Reading a minibinder interface against a helix-turn-helix protein

The target is a helix-turn-helix protein from Chromobacteriaceae, or possibly one domain of it. Its binding site spans strands, loops and part of a helix, and the binder is a helical miniprotein of 93 residues.

Target sequence: MEQQARKAPSPTGQVGEVLNLLRQHAKSGKPLYSLTLTGNYSIPEAASRIHELRGMGFNIISVIHSAVYFRGKERRRVAQYVLGTPEWPRPGYGKVEEAA

Starting binder: NSLREYRRKLFKKASPEMKAFYKASRAVLKKNGGKITLKQLKKVAAKFPSLPKDFLKAMIDNAKEHMAFNGGEEYLTLEEFLSIFFTIAPRFQ

Predicted starting complex, target first:
Amino acid sequence: MEQQARKAPSPTGQVGEVLNLLRQHAKSGKPLYSLTLTGNYSIPEAASRIHELRGMGFNIISVIHSAVYFRGKERRRVAQYVLGTPEWPRPGYGKVEEAA
Amino acid sequence: NSLREYRRKLFKKASPEMKAFYKASRAVLKKNGGKITLKQLKKVAAKFPSLPKDFLKAMIDNAKEHMAFNGGEEYLTLEEFLSIFFTIAPRFQ
């Protein structure tokens, strides 16, 4: 029995890069901030890449911190992105597409 | 069963207030046919002002986003709630 929903997509380009970073940061425990993506990895529009990954069914949670220190300076209202468990598919993925 | 065991370990580490929020939310889910609406989740969150504001905001924000990506239904199921809670809560220990 084959089910397309059983295998996570393997995106490429910047979307794929963001997914790999989410996995790396889940493993390391270091927070992955939106500022990390734009500042350290030159991924402009990080929120768009996260949106694309969510659209593919990935279990990504956003936490907006009121303040964090990033590169020695306080930053306000900074998103942290977290890859949840299960990583894919998130609970509820696919309900609308093939509601039975 | 490894997801259940993983969550059990996370729950043991949660603060008493975090556990109480979880239990109150679960009670709403049970009473409401396995569903918790955004309005209901906000009501539960309002009962726990001692929890970090960023945690409560994250719960609400991710519930909204999850509902939007899953067809615009205005509730979470139990498993959807569990996934959100157990991903967010460890960041606020």

On the target, Ile61, Val63 and Val82 form a hydrophobic patch on the strands, Arg54 projects from a helix, and a loop carries Arg90, Pro91 and Lys95. The binder meets this surface mainly with helices 4 and 5.

All structures and outcomes here come from comparing predicted interfaces, and none is measured. Each round makes a mutation in the parent, the best binder so far.

Problem 1. Binder Thr87, in helix 5, rests against target Ile61, Val82 and Gly84. What does Thr87→His do?

Solution. The modelled interface deteriorates sharply, and the parent stays. The variant cannot be placed reliably on the target. A polar ring is probably too bulky for the space that threonine fills.

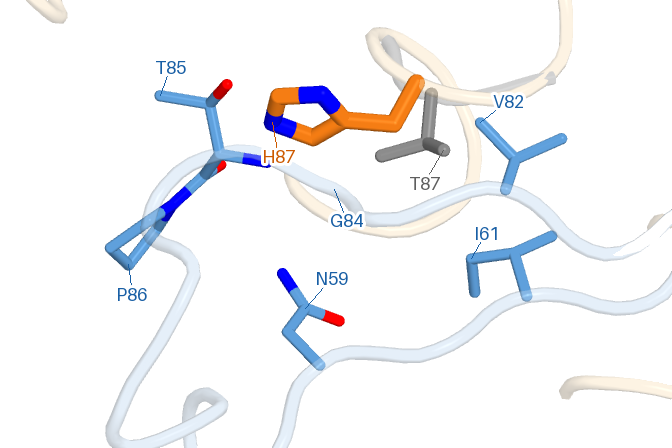
Thr87→His overlaid on the parent's pose near target Ile61, Val82 and Gly84, with the old side chain gray, the new one orange and target residues blue. Each close-up shows one of several predicted models, with close polar atoms joined by dashes; some don't hold up in repeat predictions, and the text doesn't count them.

Problem 2. Binder Glu65, in helix 4, forms a salt bridge with target Arg54. How does Glu65→Lys fare?

Solution. The calculation strongly disfavors it and finds no dependable complex. Reversing the charge presumably turns attraction to the arginine into repulsion.

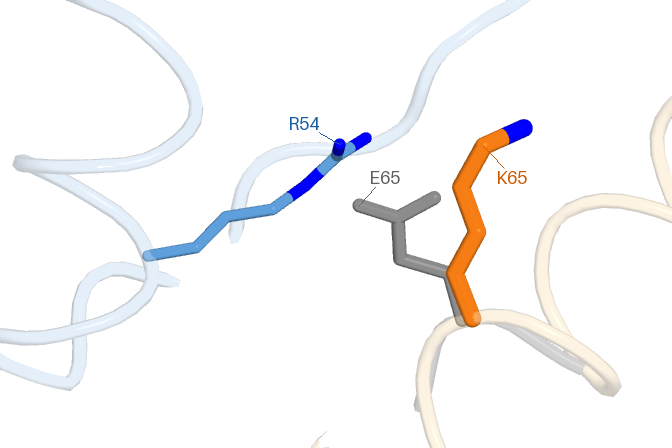
Glu65→Lys overlaid on the parent's pose beside target Arg54.

Problem 3. Binder Ser83, in helix 5, hydrogen-bonds to target Asn59 and touches Pro91. What follows from Ser83→Glu?

Solution. It is heavily disfavored, and the binder's position becomes uncertain. Glutamate may be too long to make serine's hydrogen bond, and its charge would be costly to bury.

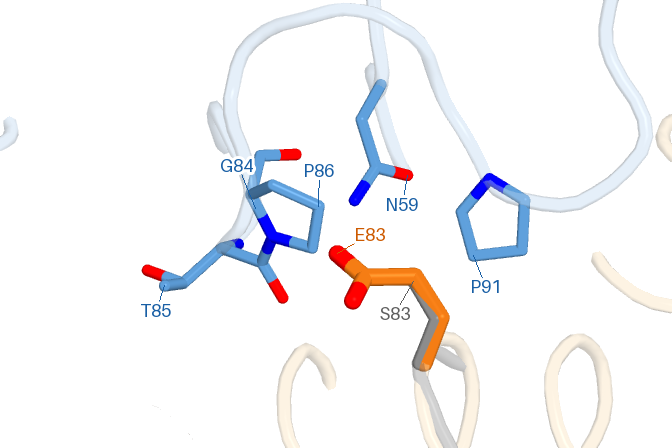
Ser83→Glu overlaid on the parent's pose near target Asn59 and Pro91.

Problem 4. Binder Tyr6, in helix 1, only grazes target Thr85. What should we expect from Tyr6→Asn?

Solution. The modelled interface improves, and this variant becomes the parent. Asn6 makes no consistent contact with the target, so the contacts do not explain the gain.

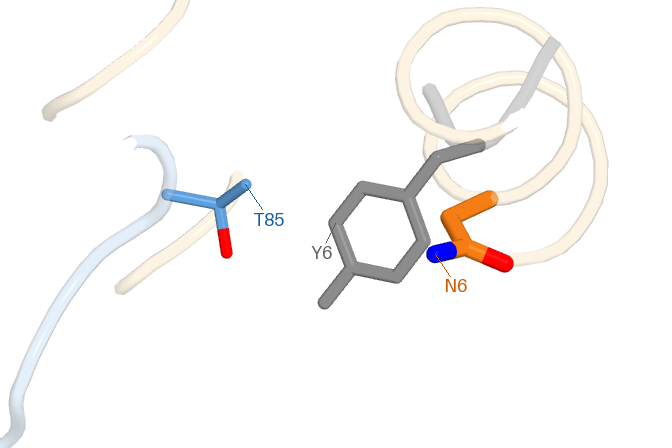
Tyr6→Asn with target Thr85.

Problem 5. Binder His66, in helix 4, lies against target Arg90 and hydrogen-bonds to the backbone of Pro91. What happens with His66→Glu?

Solution. The result is about level, so the parent is kept. Glu66 forms a salt bridge with target Arg90, and binder Glu65 gains a hydrogen bond to target His51. However, binder Asn70 and the backbone of binder Phe69 lose their hydrogen bonds to the target loop. The gains and losses plausibly cancel.

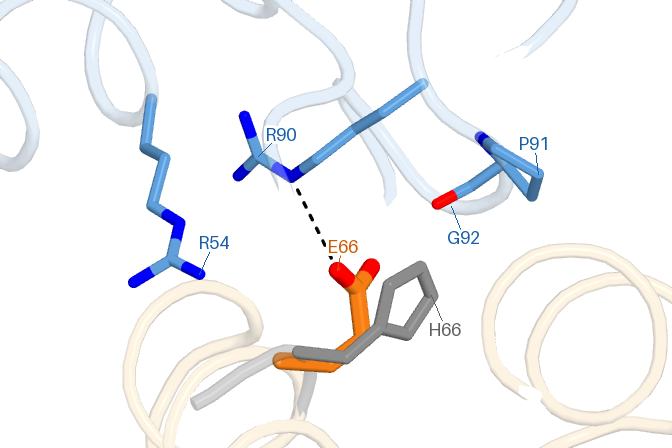
His66→Glu with target Arg54, Arg90 and Pro91.

Problem 6. Binder Ala58, in helix 4, sits against target Val63. How does the calculation treat Ala58→Leu?

Solution. It is disfavored by a wide margin, with no trustworthy arrangement of the chains. Leucine suits valine chemically, but the helix probably lies too close to the strand to admit it.

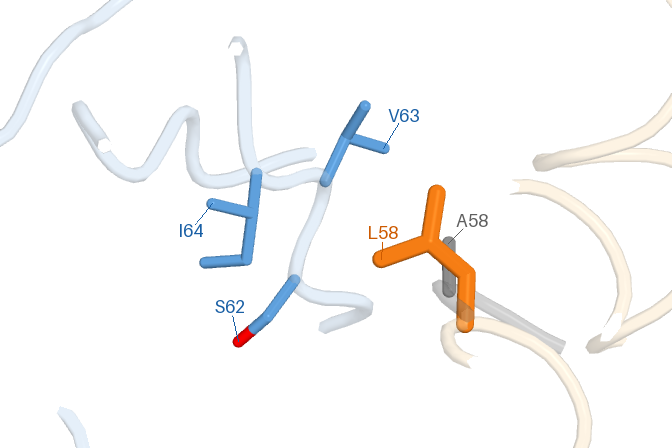
Ala58→Leu with target Ser62, Val63 and Ile64.

Problem 7. Asn70, in a binder loop, hydrogen-bonds to target Arg90 and the backbone of Pro91, and touches Gly92. What comes of Asn70→His?

Solution. The calculation has no real preference, and the parent stands. His70 merely brushes target Lys95. Binder His66 loses its contacts with the target loop and binder Phe69 leaves target His51, while binder Arg7 gains a hydrogen bond to the backbone of target Thr85, which may partly compensate.

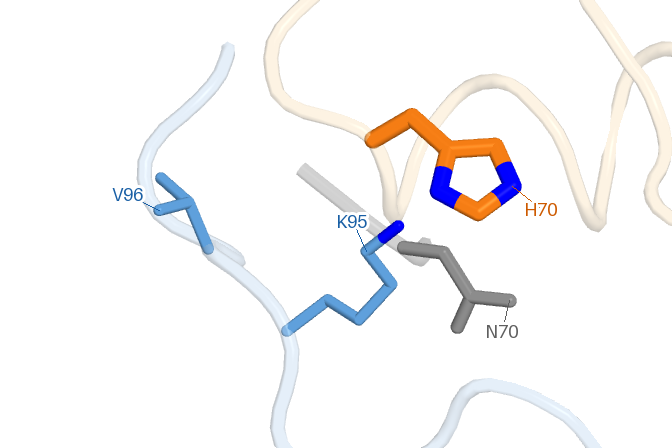
Asn70→His near target Lys95 and Val96, with the parent overlaid on the variant's pose.

Problem 8. The parent still has Asn70 bonded to the target loop. What if the side chain is removed, with Asn70→Gly?

Solution. The modelled interface holds steady, and the mutation is not adopted. Gly70 skims target Lys95 and Val96. Binder Glu80 gains contact with target Gly92, while binder His66 and Phe69 lose hydrogen bonds to that loop. Since two very different replacements are tolerated, the asparagine appears dispensable despite its bonds.

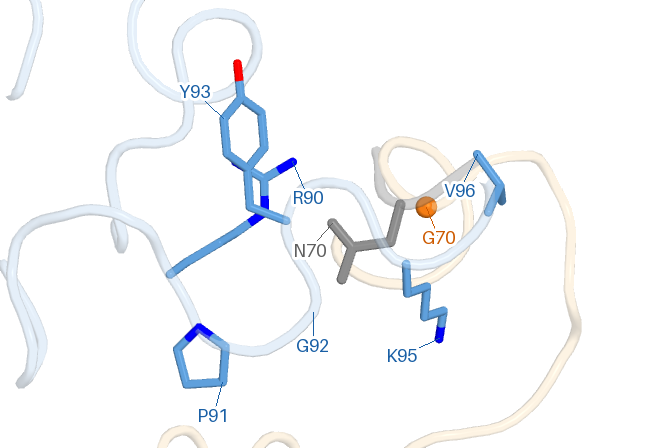
Asn70→Gly with target Arg90, Pro91, Gly92, Lys95 and Val96.

Problem 9. Binder Asp54, in helix 4, touches target His65 and Ser66, hydrogen-bonding to the serine's backbone and side chain. What is the effect of Asp54→Asn?

Solution. The modelled interface deteriorates greatly. Asn54 keeps no lasting contact with the target. Although the shapes are similar, the amide removes the charge and trades an acceptor oxygen for a donor group, which likely spoils the paired hydrogen bonds.

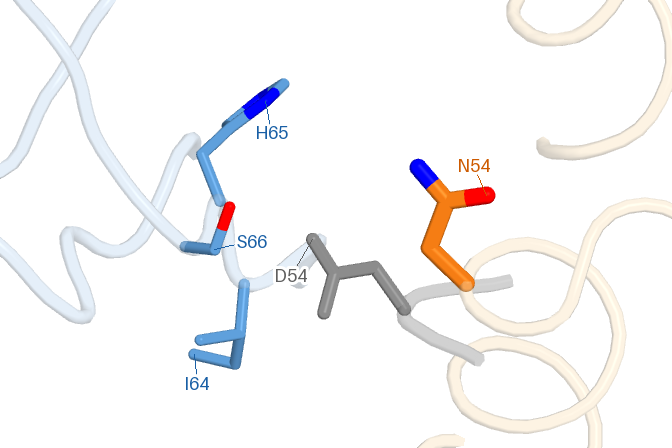
Asp54→Asn with target Ile64, His65 and Ser66.

Problem 10. Binder Phe92, in helix 5, leans on target Val63. Where does Phe92→Trp lead?

Solution. It is disfavored by the calculation. Trp92 still touches the same valine, so the contacts offer no clear cause, though the larger ring may fit less comfortably.

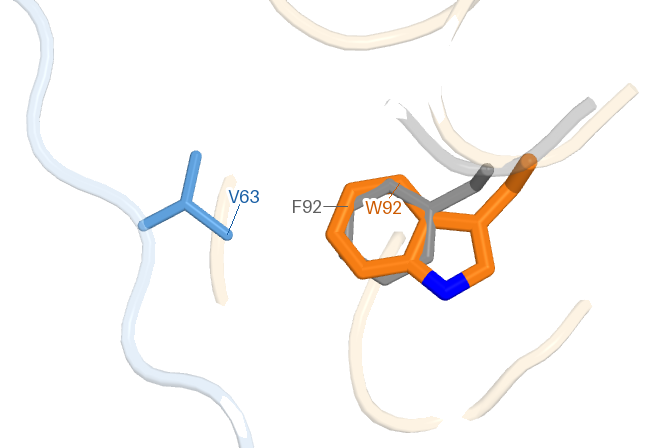
Phe92→Trp with target Val63.

Problem 11. Binder Asn62, in helix 4, contacts target Ile61 and hydrogen-bonds to the backbone of target Ser62. How does Asn62→Ser compare?

Solution. The modelled interface deteriorates. The new serine still touches target Ile61 but lacks the hydrogen bond, probably because it is too short to reach the strand's backbone.

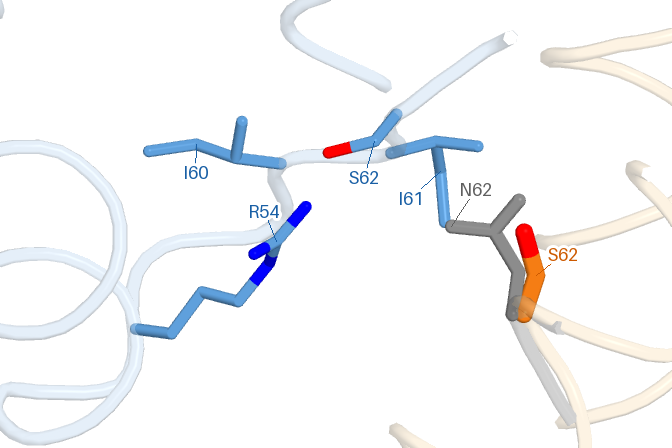
Asn62→Ser with target Ile61 and Ser62.

Problem 12. Binder Glu79, in helix 5, touches target Pro91. What does Glu79→Ile bring?

Solution. Little changes, and the parent remains. Ile79 keeps the proline contact, and binder Arg7 gains a hydrogen bond to the backbone of target Thr85. The charge at this position seems unimportant.

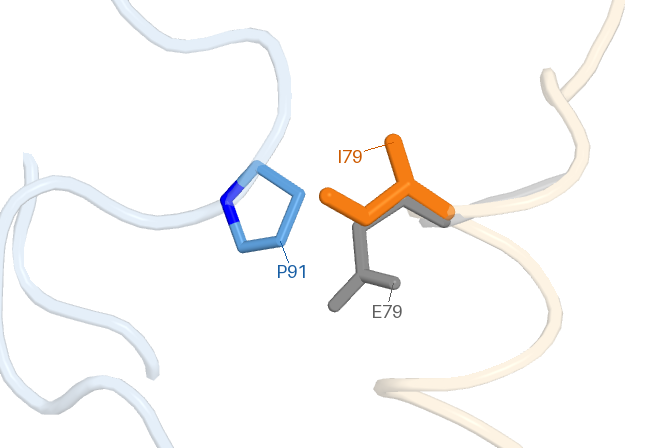
Glu79→Ile with target Pro91.

Problem 13. In the current parent, binder Glu65 lies against target Arg54 without a salt bridge. What does Glu65→Ala do?

Solution. The calculation strongly disfavors it, and no reliable placement emerges. Alanine gives up both reach and charge, and either loss could leave the arginine without an adequate partner.

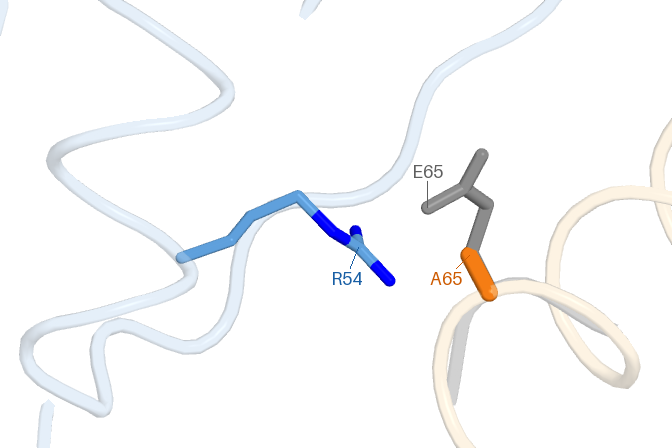
Glu65→Ala overlaid on the parent's pose beside target Arg54.

Problem 14. Return to binder Asn62, which meets target Ile61 and the backbone of Ser62. How does Asn62→His fare?

Solution. The deterioration is large, and the modelled complex is no longer well defined. Histidine can form hydrogen bonds, but its ring probably cannot reproduce the amide's geometry here.

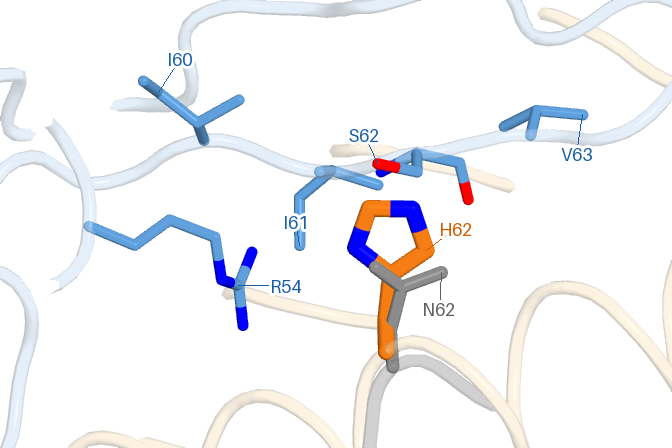
Asn62→His overlaid on the parent's pose near target Ile61, Ser62 and Val63.

Problem 15. Binder Phe69, in helix 4, covers target His51, Arg54 and Gly55, and its backbone hydrogen-bonds to target Arg90. What happens with Phe69→Asp?

Solution. The calculation favors it, and the parent now carries Tyr6→Asn/Phe69→Asp. Asp69 touches both target arginines, forms a salt bridge with Arg54 and retains the backbone bond to Arg90. A carboxylate likely suits this positive patch better than an aromatic ring does.

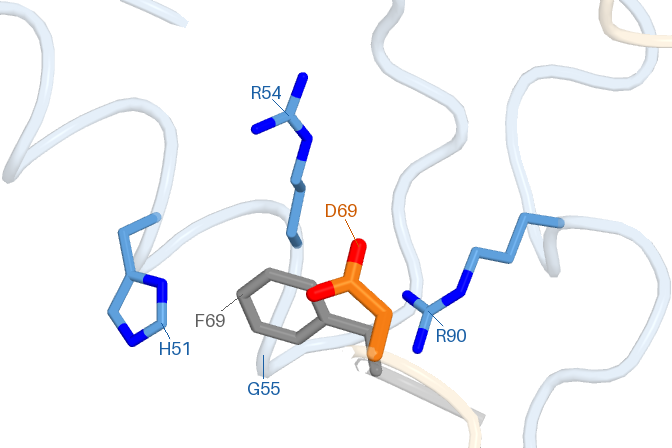
Phe69→Asp with target His51, Arg54, Gly55 and Arg90.

Problem 16. In this parent, binder Glu65 touches target Arg54 and again forms a salt bridge with it. What should we expect from Glu65→Met?

Solution. The outcome is essentially unchanged, and glutamate is retained. Met65 lies against the arginine with no salt bridge. A long neutral side chain may suffice, perhaps because binder Asp69 now supplies a negative charge. Lysine and alanine were tried in other parents, so we cannot separate side chain from context.

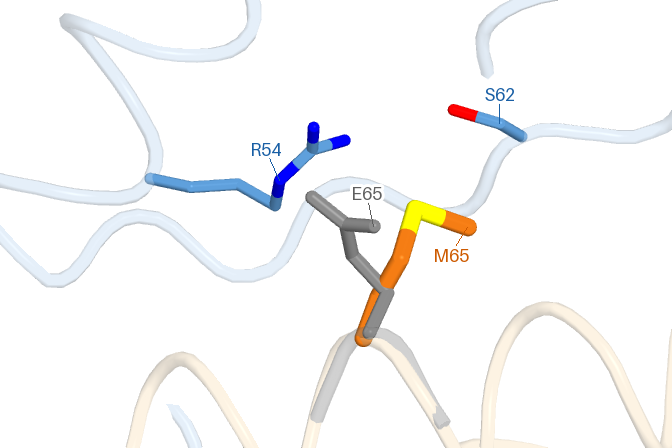
Glu65→Met with target Arg54 and Ser62.

Problem 17. Binder Asp54 still touches target His65 and hydrogen-bonds to Ser66. What does Asp54→Asn do in this parent?

Solution. Once more it is heavily disfavored. Asn54 makes only glancing contact with target Ile64 and Ser66, and binder Ala58 loses target Val63. The repeated result suggests that the carboxylate anchors this end of helix 4.

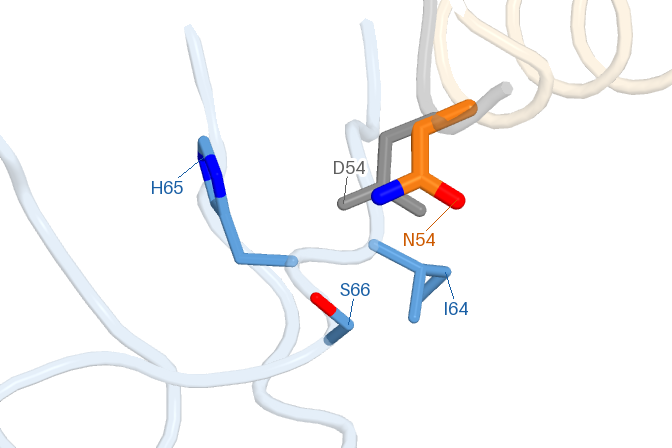
Asp54→Asn beside target Ile64, His65 and Ser66.

Problem 18. Binder Asn62 keeps its contact with target Ile61 and its bond to the backbone of Ser62. What follows from Asn62→Trp?

Solution. The modelled interface deteriorates severely, leaving no credible docking. The indole probably crowds the strand. With serine and histidine also disfavored, this position appears to need asparagine's particular size and hydrogen bonding.

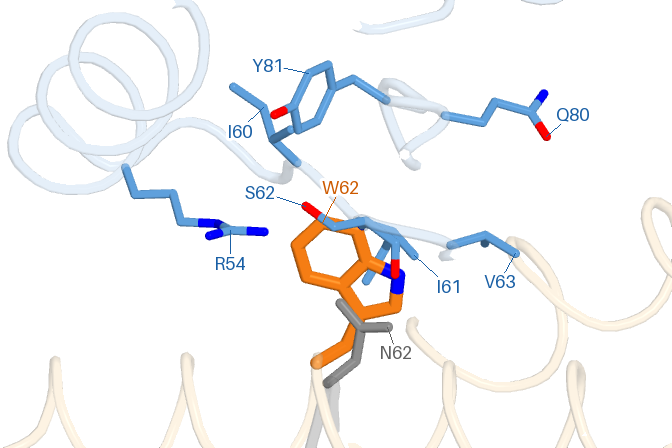
Asn62→Trp overlaid on the parent's pose near target Ile61, Ser62, Val63 and Gln80.

Problem 19. Binder Arg91, in helix 5, rests on target Val82. How does Arg91→Asn compare?

Solution. It comes out about even and is not carried forward. Asn91 hydrogen-bonds to target Gln80 and binder Ile84 gains contact with target Ile61, but binder Asp69 loses its salt bridge to target Arg54. These changes may offset one another.

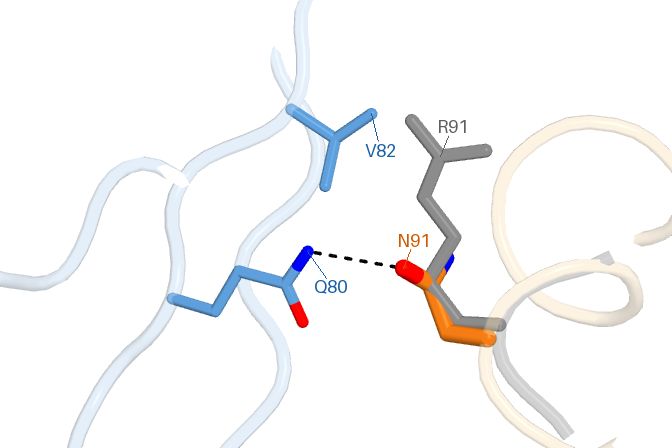
Arg91→Asn with target Gln80 and Val82.

The best design overall is Tyr6→Asn/Phe69→Asp, which the calculation strongly favors over the start. Its interface is confidently predicted and also includes a salt bridge from binder Glu73 to target Lys95.

Final binder: NSLRENRRKLFKKASPEMKAFYKASRAVLKKNGGKITLKQLKKVAAKFPSLPKDFLKAMIDNAKEHMADNGGEEYLTLEEFLSIFFTIAPRFQ

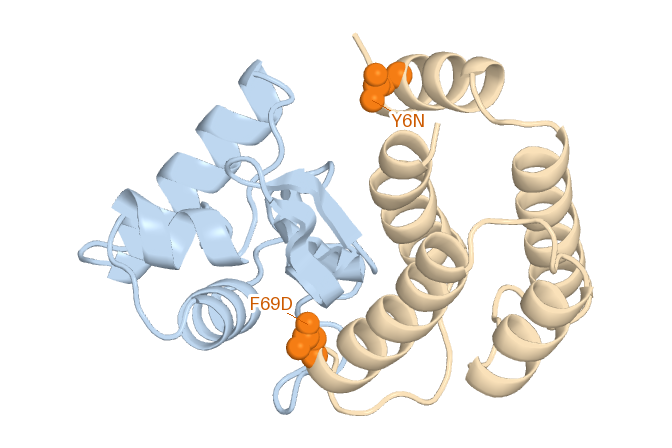
The final complex, with the target pale blue, the binder pale orange and the side chains of Tyr6→Asn/Phe69→Asp as orange spheres.

What, then, does this target want from a binder? Along helix 4, the predictions favor aspartate at 54 to bond with target Ser66, a small alanine at 58 against target Val63, and asparagine at 62 to reach the strand's backbone. Facing target Arg54, they favor aspartate at 69 and glutamate at 65, where methionine also serves when Asp69 is present. Along helix 5, they favor compact Ser83 and Thr87, and Phe92 against the hydrophobic patch. Asparagine is preferred to tyrosine at binder position 6, for no evident reason, while positions 66, 70, 79 and 91 tolerate the replacements tried.

The predictions argue against extra bulk at binder positions 58, 62, 83, 87 and 92, against shortening 62, against lysine or alanine at 65, and against exchanging the carboxylate at 54 for an amide.